# Reading mutations in a minibinder against a BTB/POZ domain protein

The target, a BTB/POZ domain protein from Botryosphaeriaceae: MSVDPCDDPIAPLLEVVRSHFNSETFSDVDVVCANDDAYKCHRLVLSQSPVLAKALDPQLGFKESTRGVIELNNDDPSAVKAMLEFLYTFDYTDPNGADYSKILLFDAEMYALGEIYAISSLKKLAKKRFQDMFERPLDGHIIAPAIRAIYDTTPETDRGLRDVVVASCKPRIRSLLKDDDFNEMMDNVGPFGKDLLLYKDDYTFIPVEEFQRRQKNGTRLLMRVSYCITELRPESR

The starting binder, 73 residues long: MREEYKEFKAAVLAKGRITADELEALLRKYLGDELGDEIFRKLIRTHKRTEYNGTMNASYIAKLFQAHLLARR

Backbone model:
């Protein structure tokens, strides 16, 4: 249903939730980070995570429910803050300014947290932010740390971020392999190399005029152009 | 039980990268066969995470362990 933002009947509720980020008002649980940073939270809001909901379920009797404290000692404090911000505002603030390598790493970390805490909407936002970074060609030394991170924090069956980096890197792979950091990453992250080899290249029959135009623009194509004269068939495998 | 979890996490993190066999052994060592096997199956159930040359990132495994403790107890 599409509504004008001023007339959206859910907007007042979302504003109330947003305004309670780290607020003592109605707070009934504290989230404590490894560096002892603490956030005043609300169990109803945290229950967007099934993982946190179970920790706080009074019928299960966990100490988190009875004490009103959740300790997240194995997660980076900046990532915990961003996850909590997301649960209240449905967005998060990247702490890294304009450092593209750190931005990619942070979004990959937020994707992993979304998986770990079963917050699928956080995974989707983190993927969107990560993917948007590739609207421009990034240098290999910027991308390589992000590839290491996503292959260390996602299973083979989770294609969300892996498909983004494979699709972005495959067309430029010869250039990227000239970067020392990217080359070293390729030596250490074998699954990325395998994914590149398995990535479906776009090869189709195209008119000779279009092929010549792409060659003039420096676009490299692997095509069976001569076959198009007598029999035109799309190839697919 | 709380001390056992801290010791397990420290042992995992010390490895940097960990094989599934090493993870199983550490879980059994610190949590006993029954609980250790239960947690091992849950951590590995969705296929080996981030495996390369038969190893997984230990820091990520520690995060998975923390999340499983929260969801279970």
């Amino acid at each position: 249903m599409s509504v004008d933002p001023c007339d959206d009947p859910i907007a007042p509720l979302l504003e109330v939730v947003r305004s309670h980020f780290n607020s003592e008002t109605f707070s009934d649980v504290d989230v404590v980070c490894a560096n002892d940073d603490a956030y005043k939270c609300h169990r109803l809001v945290l229950s967007q995570s099934p993982v946190l909901a179970k920790a706080l379920d009074p019928q299960l009797g966990f100490k988190e429910s009875t004490r009103g404290v959740i300790e997240l000692n194995n997660d980076d404090p900046s990532a915990v803050k961003a996850m909590l911000e997301f649960l209240y505002t449905f967005d998060y603030t990247d702490p890294n300014g304009a450092d593209y390598s750190k931005i990619l790493l942070f979004d990959a970390e937020m994707y992993a947290l979304g998986e770990i805490y079963a917050i699928s909407s956080l995974k989707k936002l983190a993927k969107k932010r990560f993917q948007d970074m590739f609207e421009r060609p990034l240098d290999g030394h910027i991308i390589a740390p992000a590839i290491r991170a996503i292959y260390d924090t996602t299973p083979e069956t989770d294609r969300g971020l892996r498909d983004v980096v494979v699709a972005s890197c495959k067309p430029r792979i010869r250039s990227l392999l000239k970067d020392d950091d990217f080359n070293e990453m390729m030596d250490n992250v074998g699954p990325f190399g395998k994914d590149l080899l398995l990535y479906k290249d776009d090869y189709t029959f195209i008119p000779v005029e279009e092929f010549q135009r792409r060659q003039k623009n420096g676009t490299r194509l692997l095509m069976r152009v001569s076959y198009c004269i007598t029999e035109l068939r799309p190839e697919s495998r | 039980m709380r001390e056992e979890y801290k010791e397990f996490k420290a042992a995992v993190l010390a490895k940097g990268r960990i094989t599934a066999d090493e993870l199983e052994a550490l879980l059994r060592k610190y949590l006993g066969d029954e609980l250790g096997d239960e947690i091992f199956r849950k951590l590995i159930r969705t296929h080996k995470r981030t495996e390369y040359n038969g190893t997984m990132n230990a820091s990520y495994i520690a995060k998975l362990f923390q999340a499983h403790l929260l969801a279970r107890r």

The binder's helix 4 lies against target V51, A55, I116 and the loop bearing N74. Its helix 3 and nearby loops meet target D152 to P155 and P191.

All structures here are computed, and all outcomes are judged from the modelled interface rather than measured. Each mutant is compared with the template, the best binder so far.

## Mutant 1

Problem: Binder Y60 rests on target I116 and T153 and hydrogen-bonds to the T153 backbone, while binder L64 grazes I116. What do Y60L and L64Q do?

Solution: Predicted binding is greatly reduced, and no reliable complex emerges. Leucine lacks tyrosine's ring and hydroxyl, and glutamine brings polarity beside hydrophobic I116. Either could be responsible. The template stays.

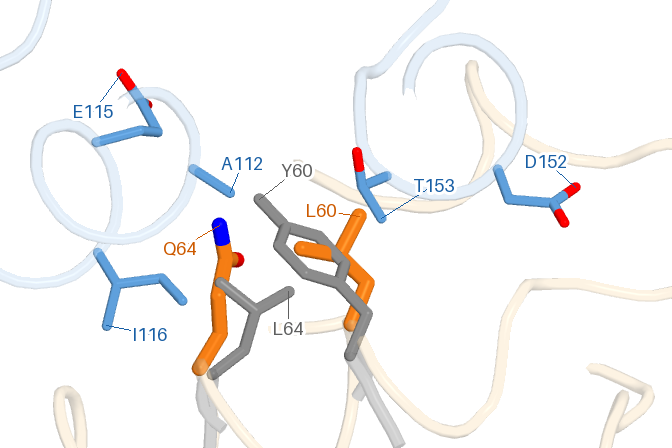
Y60L and L64Q near target I116 and T153, with old side chains gray, new ones orange and target residues blue. Each close-up shows one of several predicted models, with close polar atoms joined by dashes; a bond that most other predictions lack is treated as absent in the text.

## Mutant 2

Problem: Binder Y52 leans on target P191, and binder A71 on V51. What follows from Y52M with A71L?

Solution: The pair is predicted to diminish binding sharply and is dropped. The binder has no dependable placement, so there are no contacts to read. Leucine may be too bulky beside V51, but its effect cannot be separated from that of Y52M.

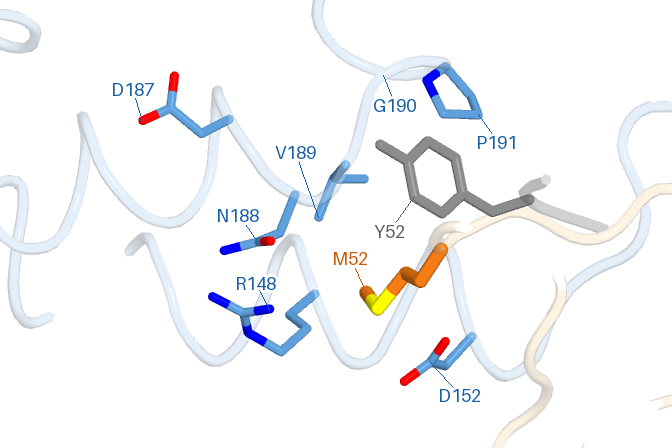
Y52M near target D152, V189 and P191.

## Mutant 3

Problem: Binder K9 touches and hydrogen-bonds to target N74, and binder R49 lies against P155. How do K9G and R49M fare?

Solution: Predicted binding is improved, making this the template. G9 only brushes N74, and M49 has no lasting contact. However, binder K6 gains a salt bridge to target E71, and binder A62 a backbone hydrogen bond to N74, which binder K63 leaves. Removing the lysine may let this target loop settle differently.

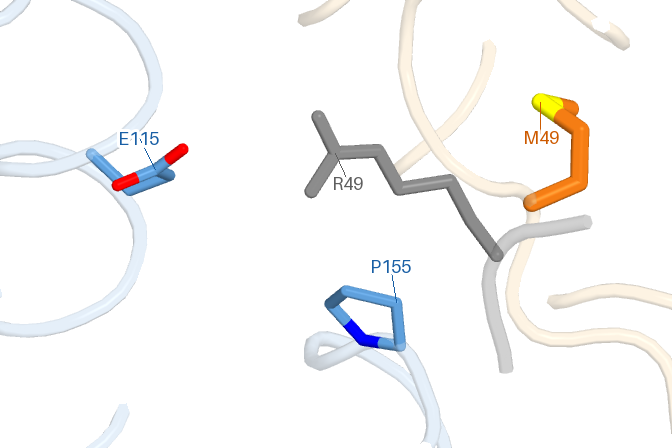
R49M beside target E115 and P155.

## Mutant 4

Problem: Binder R17 forms a salt bridge with target D152, and binder A67 lightly touches V51 and I116. What happens with R17V and A67K?

Solution: Predicted binding is strongly reduced, so the template stands. V17 loses its hold on the target, while K67 presses against V51 and I116. The lost charge pair is a plausible cause, and new contacts elsewhere, including a salt bridge from binder K63 to target E109, do not compensate.

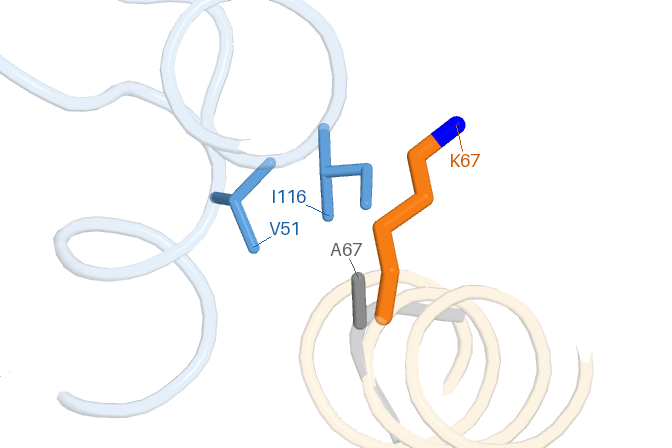
A67K beside target V51 and I116.

## Mutant 5

Problem: Binder K6 pairs with target E71, while binder R73 has no consistent partner in this template. What do K6Y and R73K bring?

Solution: They are predicted to diminish binding and are discarded. Y6 hydrogen-bonds to E71, and K73 touches target F62. Trading a charge pair for a neutral hydrogen bond may explain the decline.

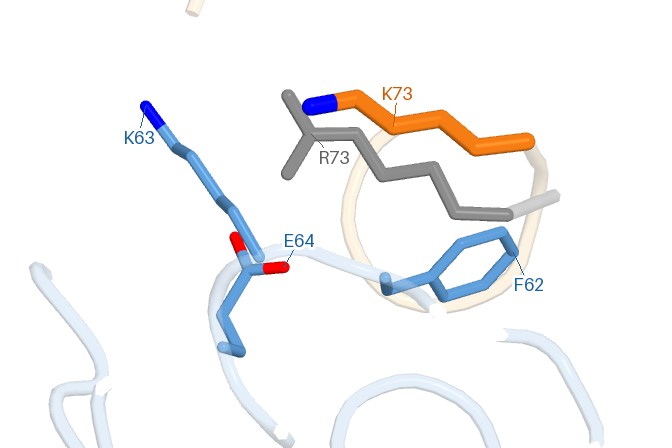
R73K near target F62, K63 and E64.

## Mutant 6

Problem: Binder Y52 now contacts target Y151, V189 and P191 and hydrogen-bonds to D152. Binder K63 lies against D75 and I116. What is the effect of Y52R and K63Q?

Solution: The pair is predicted to boost binding and becomes the template. R52 forms a salt bridge with D152, hydrogen-bonds to the N188 backbone and still touches V189. Q63 keeps both neighbors and adds a hydrogen bond to D75. Both polar additions suit these acidic patches, so the credit cannot be divided.

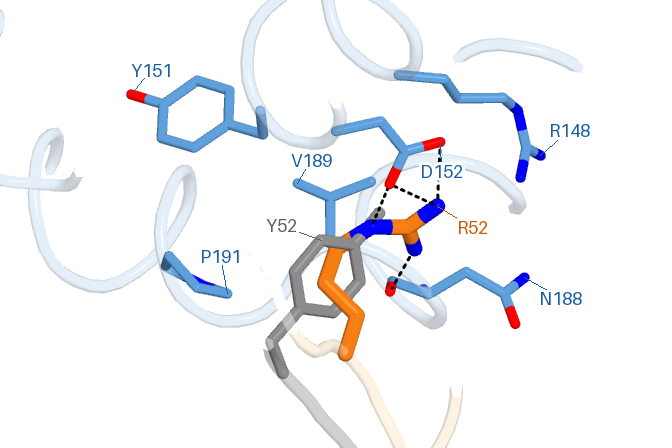
Y52R among target D152, N188 and V189.

## Mutant 7

Problem: Binder R2 makes no regular contact, and binder L70 nestles against target V51, A55 and Y117. What comes of R2Y and L70Q?

Solution: Predicted binding is reduced severely, with no trustworthy docking, and neither mutation is kept. A polar amide in a largely hydrophobic patch is the likelier culprit, though R2Y may contribute.

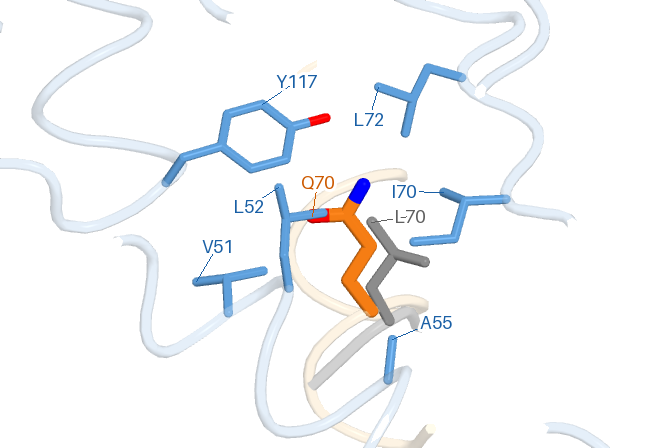
L70Q, laid onto the template's pose, near target V51, A55 and Y117.

## Mutant 8

Problem: Binder Q63 touches target I116 and hydrogen-bonds to D75, while binder F65 skims N74. How do Q63K and F65L perform?

Solution: The template stays, because predicted binding is reduced. K63 still touches D75 but loses the hydrogen bond and I116. L65 has no stable contact, and binder L70 leaves target V51. Glutamine may fit here better than lysine, despite the nearby negative charge.

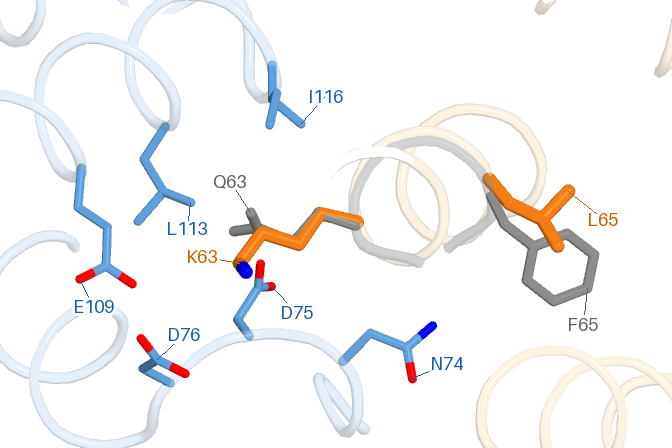
Q63K and F65L near target N74, D75 and I116.

## Mutant 9

Problem: Binder M49 now rests on target P155, and binder R73 just reaches K54. What results from M49W and R73Y?

Solution: Predicted binding is reduced, and the mutant is set aside. Neither ring finds a lasting partner. Binder T50 loses target D152, and binder R52 loses its bonds to D152 and N188, suggesting that bulk at 49 unsettles its neighbors.

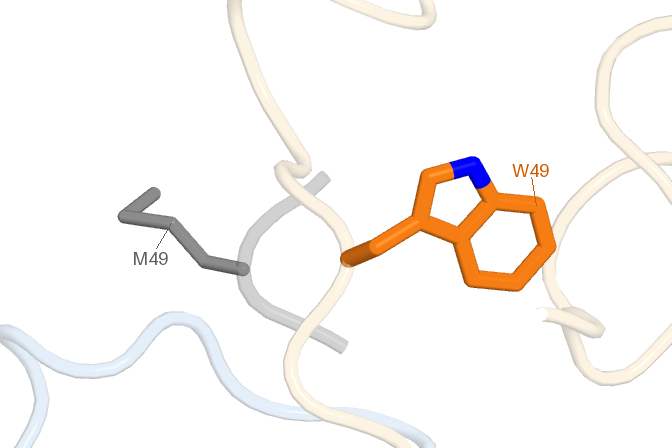
M49W, with the old binder laid onto the new pose and no target residue close enough to draw.

## Mutant 10

Problem: With binder M49 still on target P155 and binder R73 grazing K54, what results from M49E and R73W?

Solution: Predicted binding is improved, and both mutations enter the template. E49 keeps the P155 contact, while W73 has no steady partner. Binder L70 gains target E64, and binder A71 gains V51 and a backbone hydrogen bond to K54. The end of helix 4 appears better seated, but the mutated residues' own contacts do not explain why.

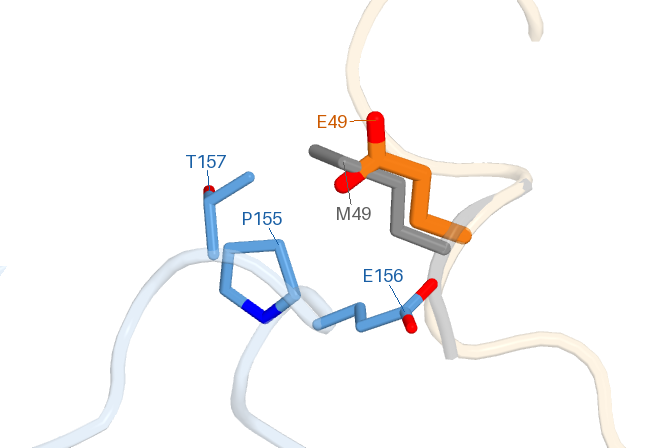
M49E beside target P155, E156 and T157.

## Mutant 11

Problem: Binder S59 has no regular partner. Binder R72 lies on target F62 and forms a salt bridge with E64. What do S59K and R72S do?

Solution: Predicted binding is essentially unchanged, so the template is retained. K59 forms salt bridges with target D76 and E109, but S72 disengages, and binder L64 and A71 lose contacts. The gains and losses may cancel.

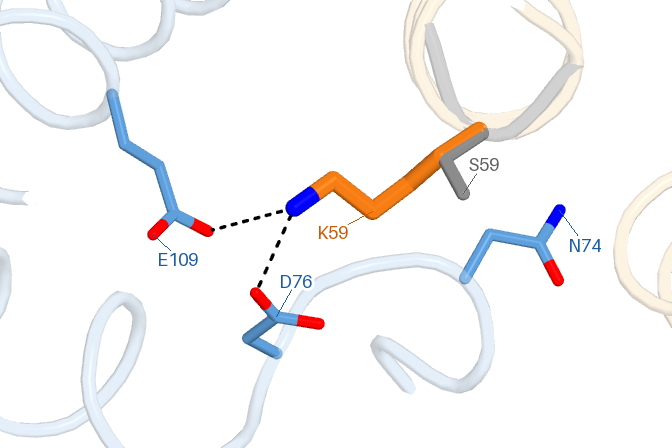
S59K near target N74, D76 and E109.

## Mutant 12

Problem: Binder L13 sits against target N74, and binder E49 against P155. What follows from L13Y and E49F?

Solution: This combination is predicted to diminish binding and is not adopted. Y13 only brushes N74, F49 loses P155, and binder A71 loses its bond to target K54. Like tryptophan, phenylalanine seems a poor fit at 49, though L13Y could also be costly.

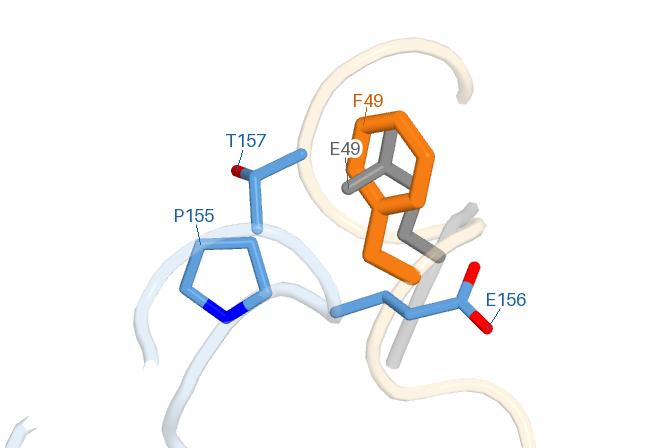
E49F near target P155, E156 and T157.

## Mutant 13

Problem: Binder R52 bonds to target D152 and N188 and touches V189, while binder A67 grazes V51 and I116. How do R52I and A67K fare?

Solution: Predicted binding is about the same, and the template stays. I52 lies against Y151 and V189, so hydrophobic contact may substitute for arginine's bonds. K67 again meets V51 and I116. Its tolerance here points toward R17V as the trouble in mutant 4, although the backgrounds differ.

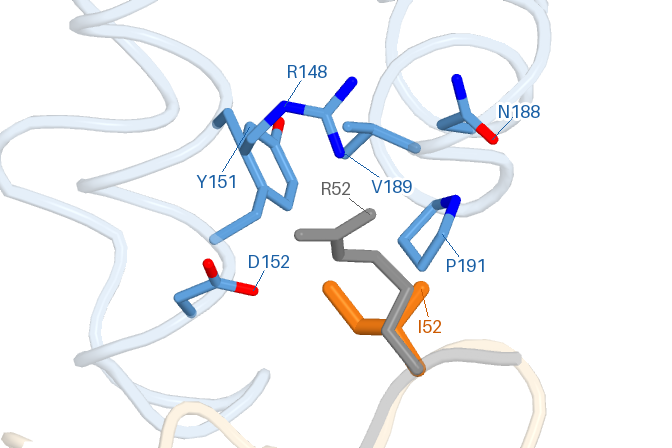
R52I among target Y151, D152 and V189.

## Mutant 14

Problem: Binder K6 pairs with target E71, and binder L64 now rests on I116. What happens with K6R and L64F?

Solution: Predicted binding is drastically reduced, with no credible complex, and the pair is dropped. Arginine preserves the charge, so suspicion falls more on phenylalanine, which may crowd I116 or the binder's own core.

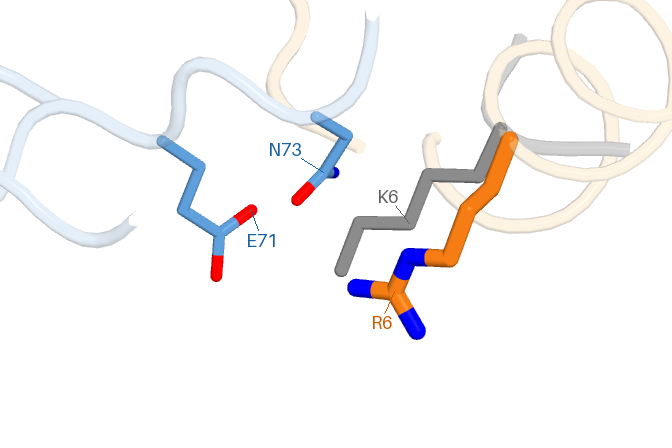
K6R, laid onto the template's pose, near target E71 and N73.

## Mutant 15

Problem: Binder A62 touches target N74 and makes a backbone hydrogen bond to it. Binder Q63 engages D75 and I116. What is the effect of A62V and Q63K?

Solution: Predicted binding is reduced, leaving the template in place. V62 touches N74 without the bond, and K63 makes only glancing contacts. Binder K6, L13 and N53 also lose partners. Branched valine may push the target loop away, and lysine again fails to reproduce glutamine's hydrogen bond.

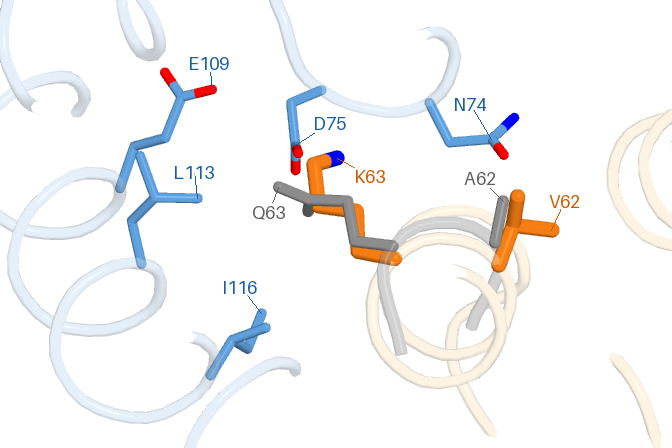
A62V and Q63K near target N74, D75 and I116.

## Mutant 16

Problem: Binder G9 lightly touches target N74, and binder E49 rests on P155. What do G9K and E49R, both starting residues, do?

Solution: They are predicted to diminish binding greatly and are not kept. K9 regains its hydrogen bond to N74, while R49 skims P155 and E156. Binder K6 loses target E71, and binder L13 and A62 lose their N74 contact and bond, respectively. This mirrors mutant 3, suggesting that lysine's one bond displaces several other interactions.

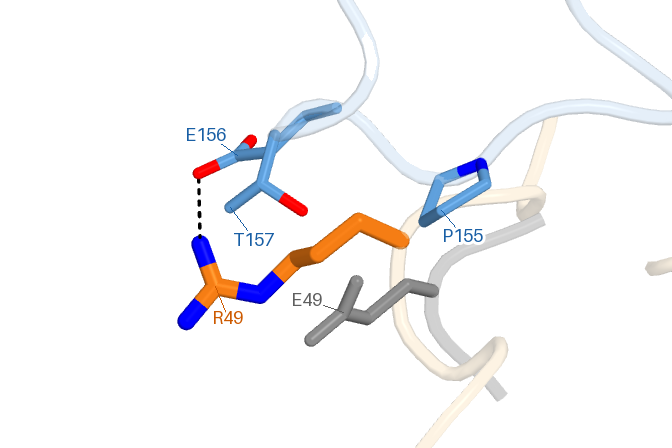
E49R near target P155, E156 and T157.

## Mutant 17

Problem: Binder R52 engages target D152, N188 and V189. Binder Q66 touches L72 and hydrogen-bonds to D75, Y117 and the N73 and N74 backbones. What comes of R52K and Q66W?

Solution: Predicted binding is reduced, so the template remains. K52 holds no steady contact. W66 lies against N73 and N74 and bonds to the E71 backbone, but loses the glutamine's network, probably because an indole cannot both donate and accept hydrogen bonds as an amide does.

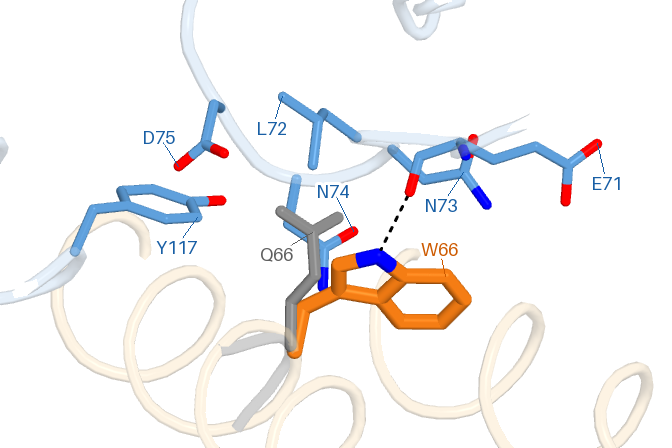
Q66W among target E71, N73, N74, D75 and Y117.

## The final design

Mutant 10 is the best overall, carrying K9G, R49E, Y52R, K63Q and R73W. Its interface is modelled with confidence, and its predicted binding is greatly improved over the start.

Its sequence: MREEYKEFGAAVLAKGRITADELEALLRKYLGDELGDEIFRKLIRTHKETERNGTMNASYIAQLFQAHLLARW

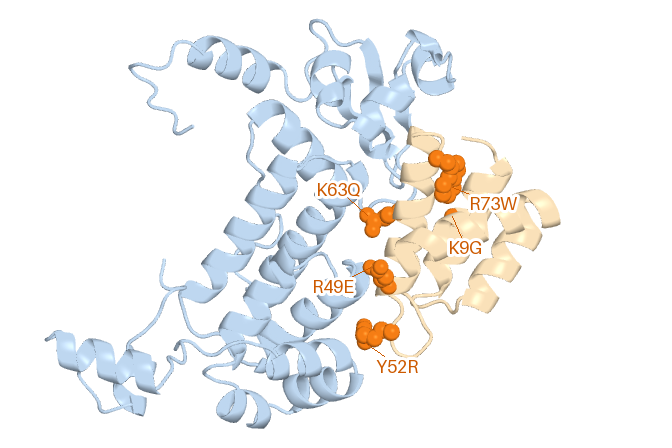
The final complex, with the target pale blue, the binder pale orange and side chains that differ from the start as orange spheres.

## What this target wants

Mutations came in pairs, so these preferences are inferences. Along helix 4, the predictions favor Y60 against target I116 and T153, leucines at 64 and 70 on the hydrophobic surface, and small A71 beside target V51. At the target's N74 and D75 loop, they favor glutamines at binder 63 and 66, with room left by G9 and A62.

They also favor positive charges facing the target's acids: binder K6 at E71, and R17 and R52 at D152, though isoleucine appears tolerable at 52. Binder E49 accompanies the best result, as does W73, whose role is unexplained.

The predictions argue against lysine at binder 9 or 63, aromatic rings at 49, 64 or 66, glutamine at 64 or 70, and giving up the salt bridge at 17.